Q: What surface of the target, steroid Delta-isomerase from Actinomycetes, does this 64-residue minibinder cover?

Target sequence: MAAQQIRETAERYVQLVATGPTSEILSLYAPDAVVEDPIGSDPRHGHEAIEQLYQALESMERKTELHAARIVGNHAAVSFTLVGEAGGHRMTLSAIDAMEFDEQGRITSMRAYWGPRRPDQRTDLSPATGPSAR

Starting binder sequence: SEFSEEEEEKAEKIAELSAKLDRLAEEIKAAEANADDAEGEEILNRLFREQFRLLPELNRVLRQ

Predicted starting complex, target first:
């Protein structure tokens, strides 16, 4: 399976987490896929159980930013930030999703590792060119 | 005059959830200051998961 196909699916997944609808997110999953979100929770088997996970976010104003996708064979590790807002309150989630794919490019396994975005995560980023390129 | 009991209950629920979210944001900030080991990180993640549960609930009430 081509790494580019897997990367495109991971990128689309991160976009759909922000923009939905849930039915399009489910279309990326194999029918018998297993999701553990967050890691350590009871696994969700199949589309019906997985749907409930994404429905919780569906009406909330939210945005995502993809940071990285690392693909090896039929596996991907995907790093992204999700920001959700409601009623003057804000939540920022930093996630790494570990995914496995079948031969048709559908997600068969997803395990999510997430928590709050650390306050200084972007404060040490200087211009990419550095002082000498000014 | 036109303010119903249902509207008062909704406003009270919004205030309750908003106050919980405010306190939770403060607890997260404090836990971040002390999260240098696995136990501290676990506490921080638990607080954040509660934030993740409550924010969609507030959104649902606001949209009723």
């Amino acid at each position: 399976m081509a790494a580019q196909q897997i990367r495109e699916t991971a990128e689309r997944y991160v976009q759909l987490v922000a923009t939905g609808p849930t039915s399009e997110i489910l279309s990326l999953y194999a029918p018998d896929a297993v999701v553990e979100d967050p890691i350590g929770s009871d696994p969700r088997h199949g589309h019906e159980a997985i749907e409930q996970l994404y429905q919780a976010l569906e009406s909330m104003e939210r945005k995502t930013e993809l940071h990285a996708a690392r693909i090896v064979g039929n596996h991907a590790a995907v790093s992204f930030t999700l920001v959700g807002e409601a009623g003057g309150h804000r939540m920022t989630l930093s996630a790494i999703d570990a995914m496995e794919f079948d031969e048709q490019g559908r997600i068969t396994s997803m395990r999510a590792y997430w928590g709050p975005r650390r306050p200084d995560q972007r404060t040490d980023l200087s211009p990419a060119t550095g002082p000498s390129a000014r | 005059s036109e303010f119903s009991e249902e509207e008062e209950e909704k406003a009270e629920k919004i205030a309750e959830l908003s106050a919980k979210l405010d306190r939770l944001a403060e607890e997260i900030k404090a836990a971040e200051a002390n999260a240098d080991d696995a136990e501290g990180e676990e506490i921080l993640n638990r607080l954040f998961r509660e934030q993740f549960r409550l924010l969609p609930e507030l959104n649902r009430v606001l949209r009723q």

A: It covers a largely nonpolar patch of strands, bordered by loops and a short stretch of helix. The binder's second helix lies across it, and its first helix reaches the target's H89 at the edge. All structures and outcomes here are computed rather than measured, and each binding change reflects how a model rates that variant's predicted interface.

Q: With the starting binder as the working design, what does E32->S + F48->V do?

A: The predicted effect is strongly negative, and the model cannot place the binder reliably. E32, in the first helix, only grazes the target's P116 and R117. F48, in the second, rests against the target's M91, T92, L93, W114, G115 and P116. Valine probably cannot fill the ring's space, though neither mutation is tested alone.

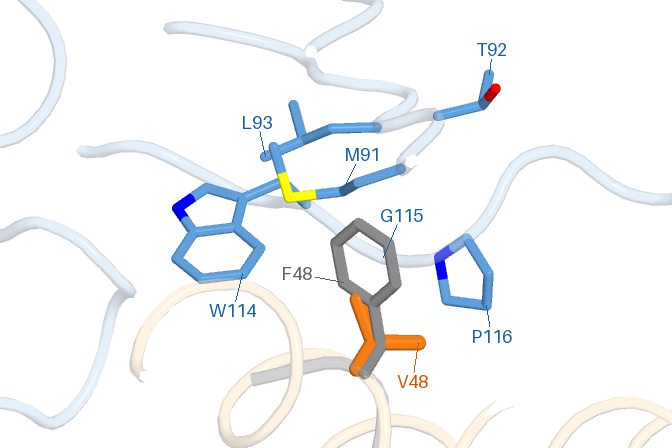
F48->V overlaid on the earlier pose near M91, L93 and W114, with the old side chain gray, the new one orange and target residues blue. Throughout, dashed lines are the polar contacts of just the one model drawn; the discussion ignores those that don't recur across predictions.

Q: What about N45->V + N59->V?

A: This has a large negative predicted effect, with no dependable binding position. Both sit in the second helix. N45 just brushes the target's G115 and P116, while N59 hydrogen-bonds to the backbone of target S59 and touches M60 and A86. Branched valine may fit poorly at 59, but either mutation could be responsible.

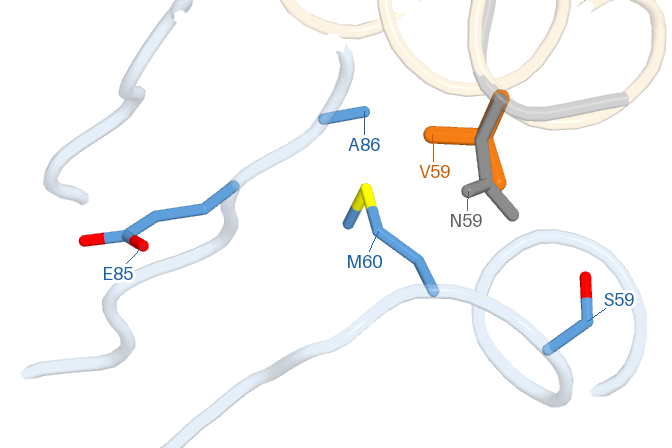
N59->V overlaid on the earlier pose, beside target S59, M60 and A86.

Q: And N59->Y + L62->Y?

A: Again the predicted effect is strongly negative, and the placement is uncertain. N59 and L62, near the binder's C-terminus, both lie against the target's A86. Two bulky rings may be more than that spot can hold.

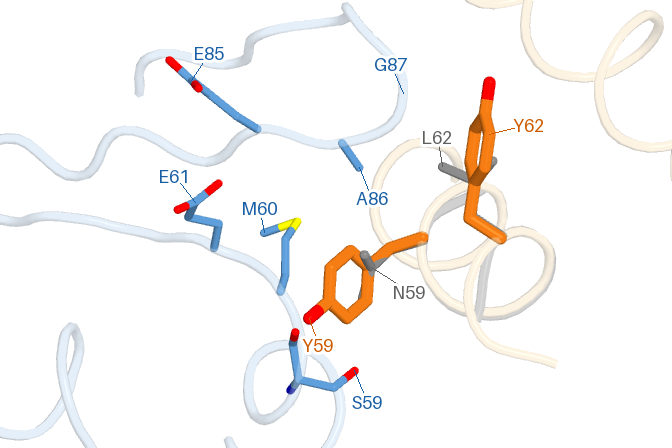
N59->Y + L62->Y overlaid on the earlier pose, near target S59, M60 and A86.

Q: How does S18->Q + Q51->E fare?

A: Its predicted effect is negative. In the first helix, Q18 keeps serine's hydrogen bond to the target's H89 and adds one to the backbone of G87. In the second, E51 touches the target's M91 as glutamine did. The contacts don't explain the loss, although a charge beside nonpolar methionine could be costly.

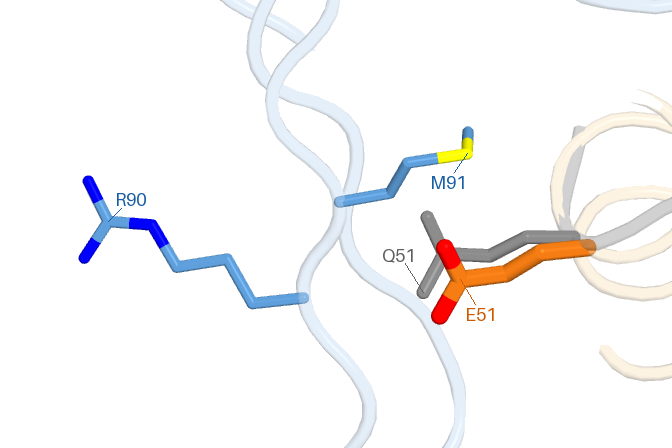
Q51->E beside target R90 and M91.

Q: What happens with S18->Q + E32->M?

A: The prediction shows a large negative effect and no trustworthy arrangement of the chains. S18 starts with a hydrogen bond to the target's H89, and E32 with a faint contact to P116 and R117. Methionine removes a negative charge near target arginines, which might matter, but its share cannot be separated from glutamine's.

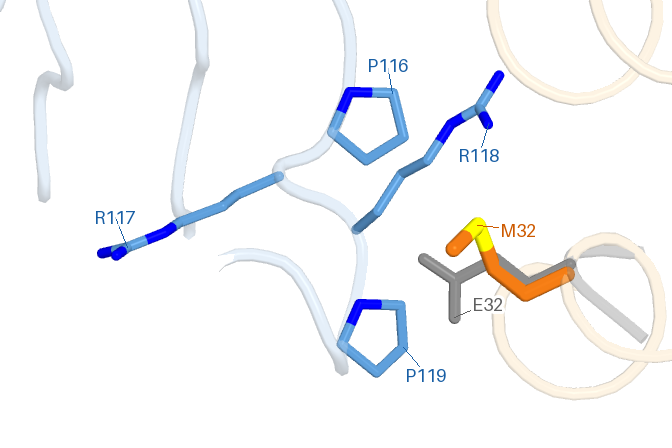
E32->M overlaid on the earlier pose, near target P116, R117 and R118.

Q: What does F52->M do?

A: Alone, it has a strongly negative predicted effect, leaving the binder without a settled position. F52, midway along the second helix, nestles among the target's L57, M91, L93 and W114. Methionine is also hydrophobic, so this pocket seems to need the breadth and rigidity of a ring.

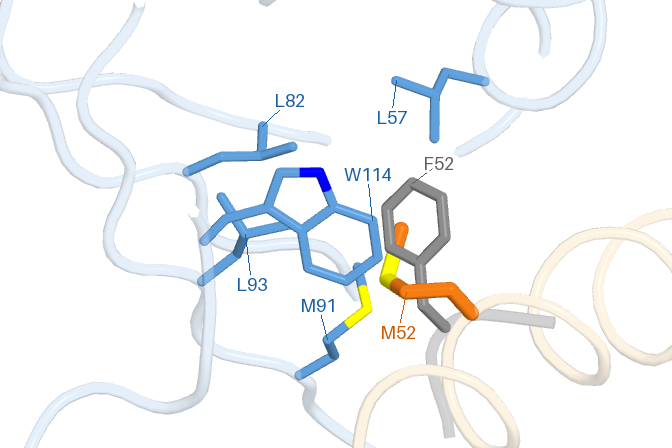
F52->M overlaid on the earlier pose, among target L57, M91, L93 and W114.

Q: And L44->F?

A: The predicted effect is negative and large. Leucine, early in the second helix, leans on the target's P116, and phenylalanine does too. The contacts offer no explanation, though the ring may be an awkward shape for this spot.

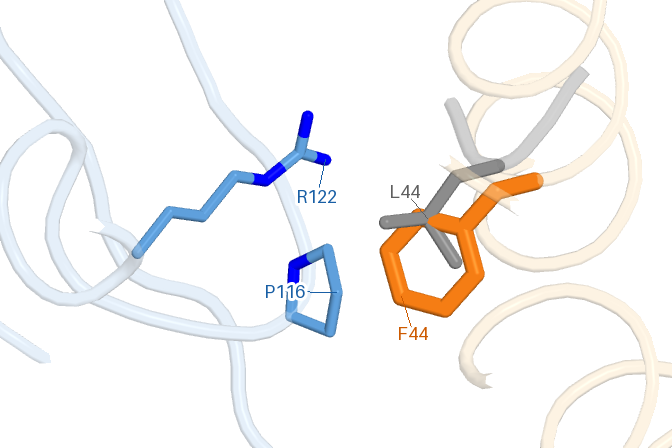
L44->F near target P116 and R122.

Q: What comes of D22->E + Q51->S?

A: A strongly negative effect is predicted, with no reliable docking. D22, in the first helix, skims the target's H89, and Q51 lies along M91. Serine may be too short to cover that methionine, but the longer acid at 22 could also contribute.

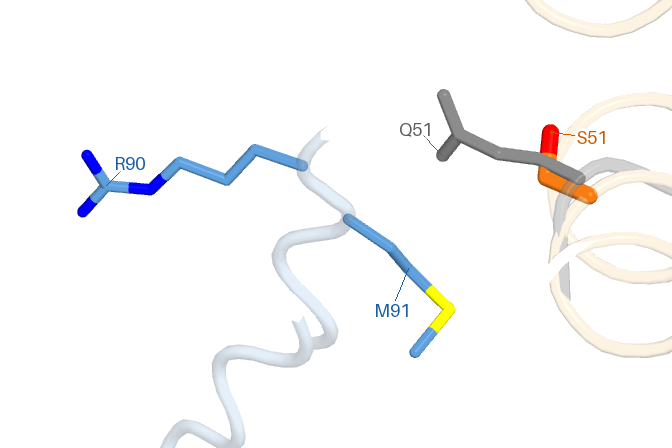
Q51->S overlaid on the earlier pose, beside target R90 and M91.

Q: How about Q51->Y + L55->I?

A: Here the predicted effect is sharply negative, and the model is unsure where the binder goes. Q51 meets the target's M91, while L55, a helical turn further on, fits against M60, G84, E85, A86 and H89. Isoleucine branches closer to the backbone and may spoil that fit, or tyrosine may crowd M91.

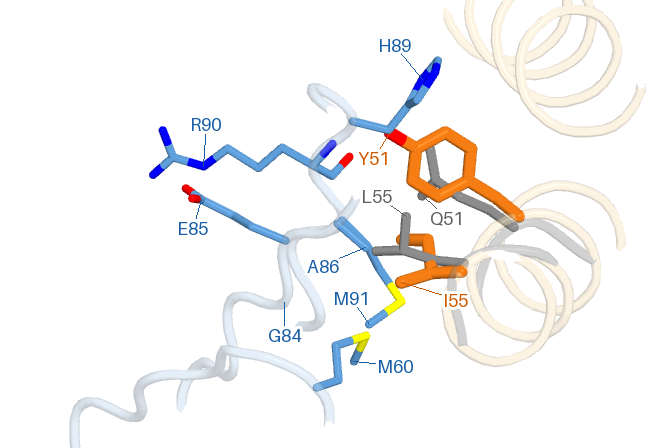
Q51->Y + L55->I overlaid on the earlier pose, near target M60, A86, H89 and M91.

Q: What does L62->D + R63->G give?

A: It gives a large negative predicted effect, without a credible placement. L62 covers the target's A86, and R63 lightly touches target S59. Aspartate puts a charge in place of a nonpolar contact, and glycine may loosen the helix end; either could hurt.

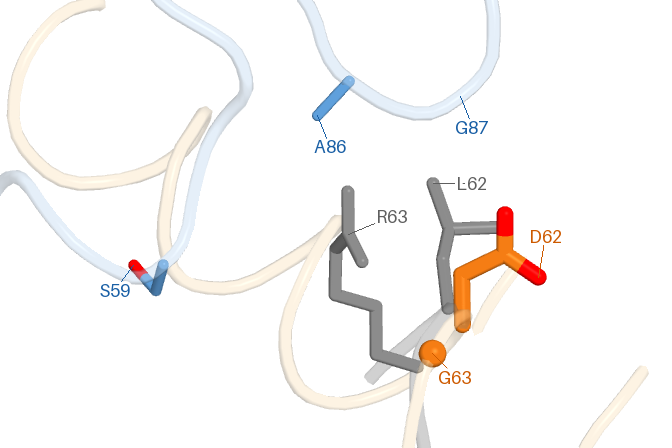
L62->D + R63->G near target S59, A86 and G87.

Q: And N59->G?

A: The predicted effect is positive, and this becomes the working design. Asparagine's hydrogen bond to target S59 and its contact with M60 disappear, and glycine only grazes target S59 and A86. However, the backbone of binder P56 now hydrogen-bonds to target S59, and binder L55 trades the target's E85 for R90. Removing the side chain probably lets the helix settle more snugly, which would also fit the losses in designs with valine or tyrosine here.

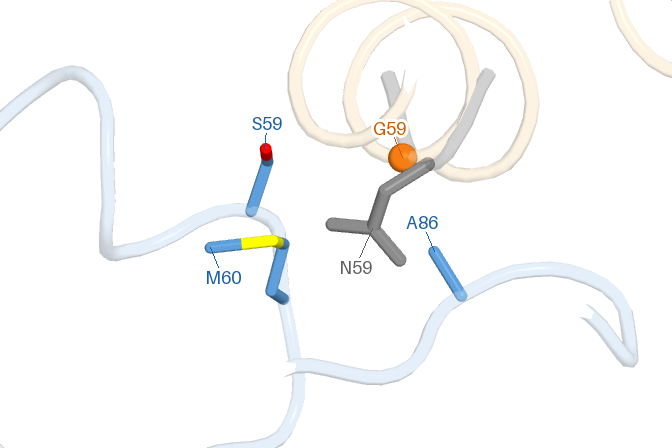
N59->G beside target S59, M60 and A86.

Q: What does R60->K do to that design?

A: The predicted effect is essentially neutral, so the working design stays. Arginine, late in the second helix, brushes the target's A56 and S59, and lysine brushes only S59. Keeping the charge at such a peripheral position presumably disturbs little.

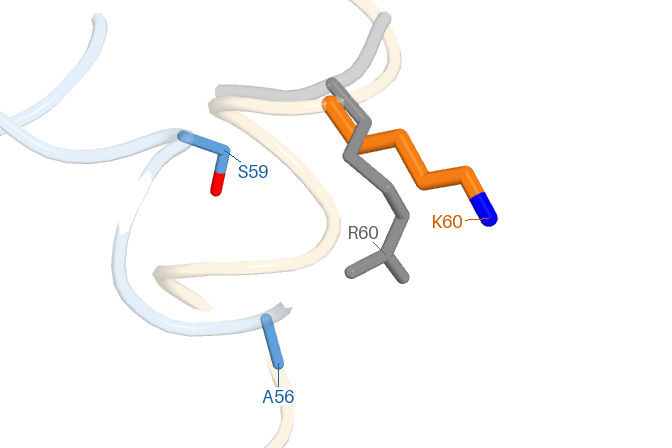
R60->K near target A56 and S59.

Q: How does L21->V + R63->Q turn out?

A: This pair's predicted effect is negative. V21 touches the target's H89 as leucine did. In the working design, R63 hydrogen-bonds to the backbone of target E58; glutamine bonds to that of S59 instead. Binder D22 gains a hydrogen bond to H89 and F52 reaches M60, but L55 loses R90 and L58 loses H89. The shorter side chains may shift the fit unfavorably, though their roles are not separable.

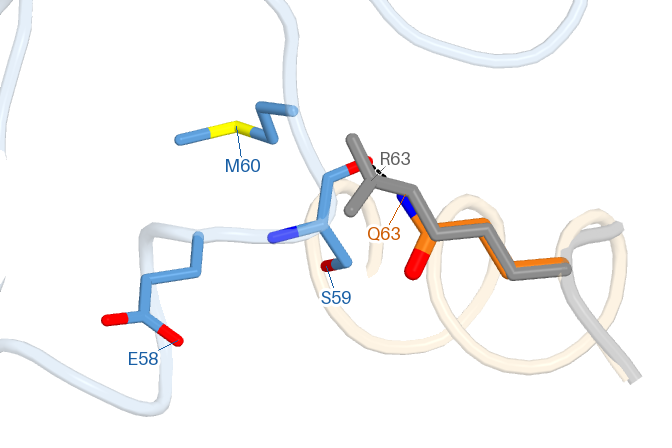
R63->Q beside target E58, S59 and M60.

Q: What about G59->L?

A: The predicted effect is strongly negative, and the binder no longer docks convincingly. Glycine sits next to the target's S59 and A86 with minimal contact. This single mutation supports the inference that there is little room for a side chain here.

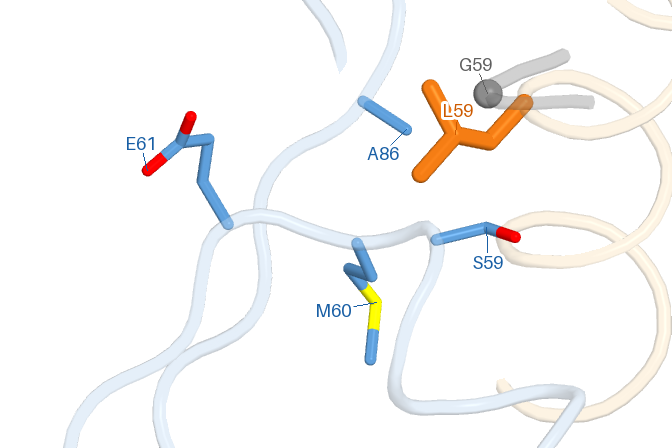
G59->L overlaid on the earlier pose, near target S59, M60 and A86.

Q: And L55->F?

A: A negative effect is predicted. Phenylalanine keeps leucine's contacts with the target's M60, A86, H89, R90 and M91 and adds G84 and E85, while binder F48 loses target T92. The ring touches more but may fit less well, nudging the helix out of position.

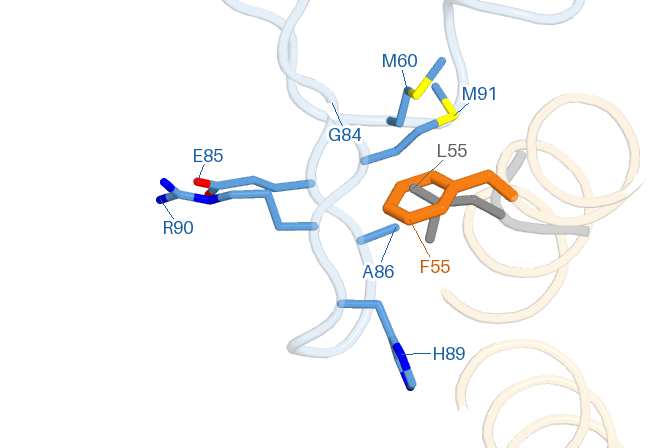
L55->F among target M60, A86, H89 and M91.

Q: What does S4->T + P56->I do?

A: Its predicted effect is positive, making it the new working design. Position 4, early in the first helix, has no steady target contact before or after. I56 keeps proline's contact with the target's M60 and the backbone hydrogen bond to S59, and also reaches A56. Binder L55 gains the target's G84 and E85 and loses R90. Isoleucine plausibly adds nonpolar contact and relieves proline's strain on the helix, but no design separates it from S4->T.

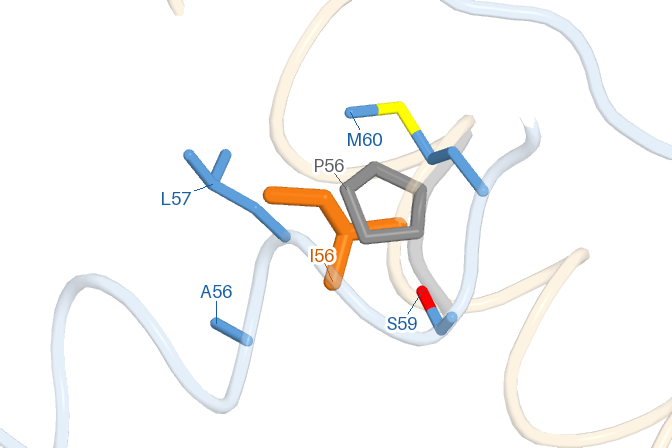
P56->I beside target A56, L57, S59 and M60.

Q: Which design is best overall?

A: The one carrying S4->T + P56->I + N59->G. Relative to the start, the predicted effect is strongly positive, and the interface is modelled with confidence.

Final binder sequence: SEFTEEEEEKAEKIAELSAKLDRLAEEIKAAEANADDAEGEEILNRLFREQFRLLIELGRVLRQ

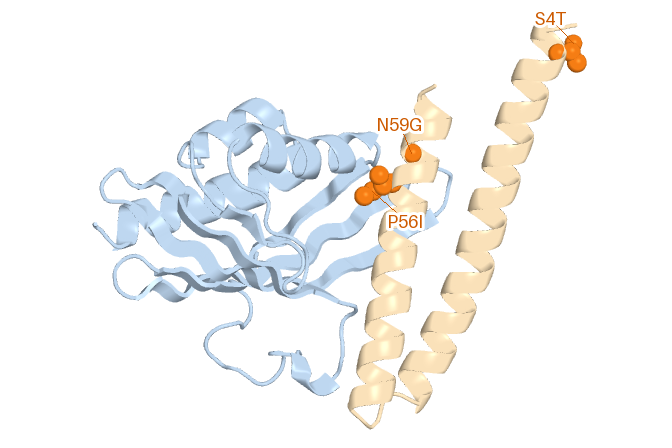
The final complex, with the target pale blue, the binder pale orange and the side chains that differ from the start as orange spheres.

Q: So what does this target want from a binder?

A: The predictions favor a helix with well-fitted nonpolar side chains. Binder F48 and F52 lay aromatic rings against the target's M91, L93 and W114, with the clearest evidence at 52. Leucine suits 44, against target P116, and 55, between target M60 and H89. Position 59 does best as glycine, and isoleucine at 56 belongs to the best design.

Around that core, binder S18, L21 and L58 meet the target's H89, Q51 covers M91, L62 covers A86, and R49 rests on P38 and W114. Binder R63 hydrogen-bonds to the backbone of target E58, and E41 forms a salt bridge with target R118. These supporting positions are mutated only in pairs or not at all, so their preferences are less certain.

The predictions argue against methionine at 52, phenylalanine at 44 or 55, and bulk at 59. On this surface, shape appears to matter more than added contacts.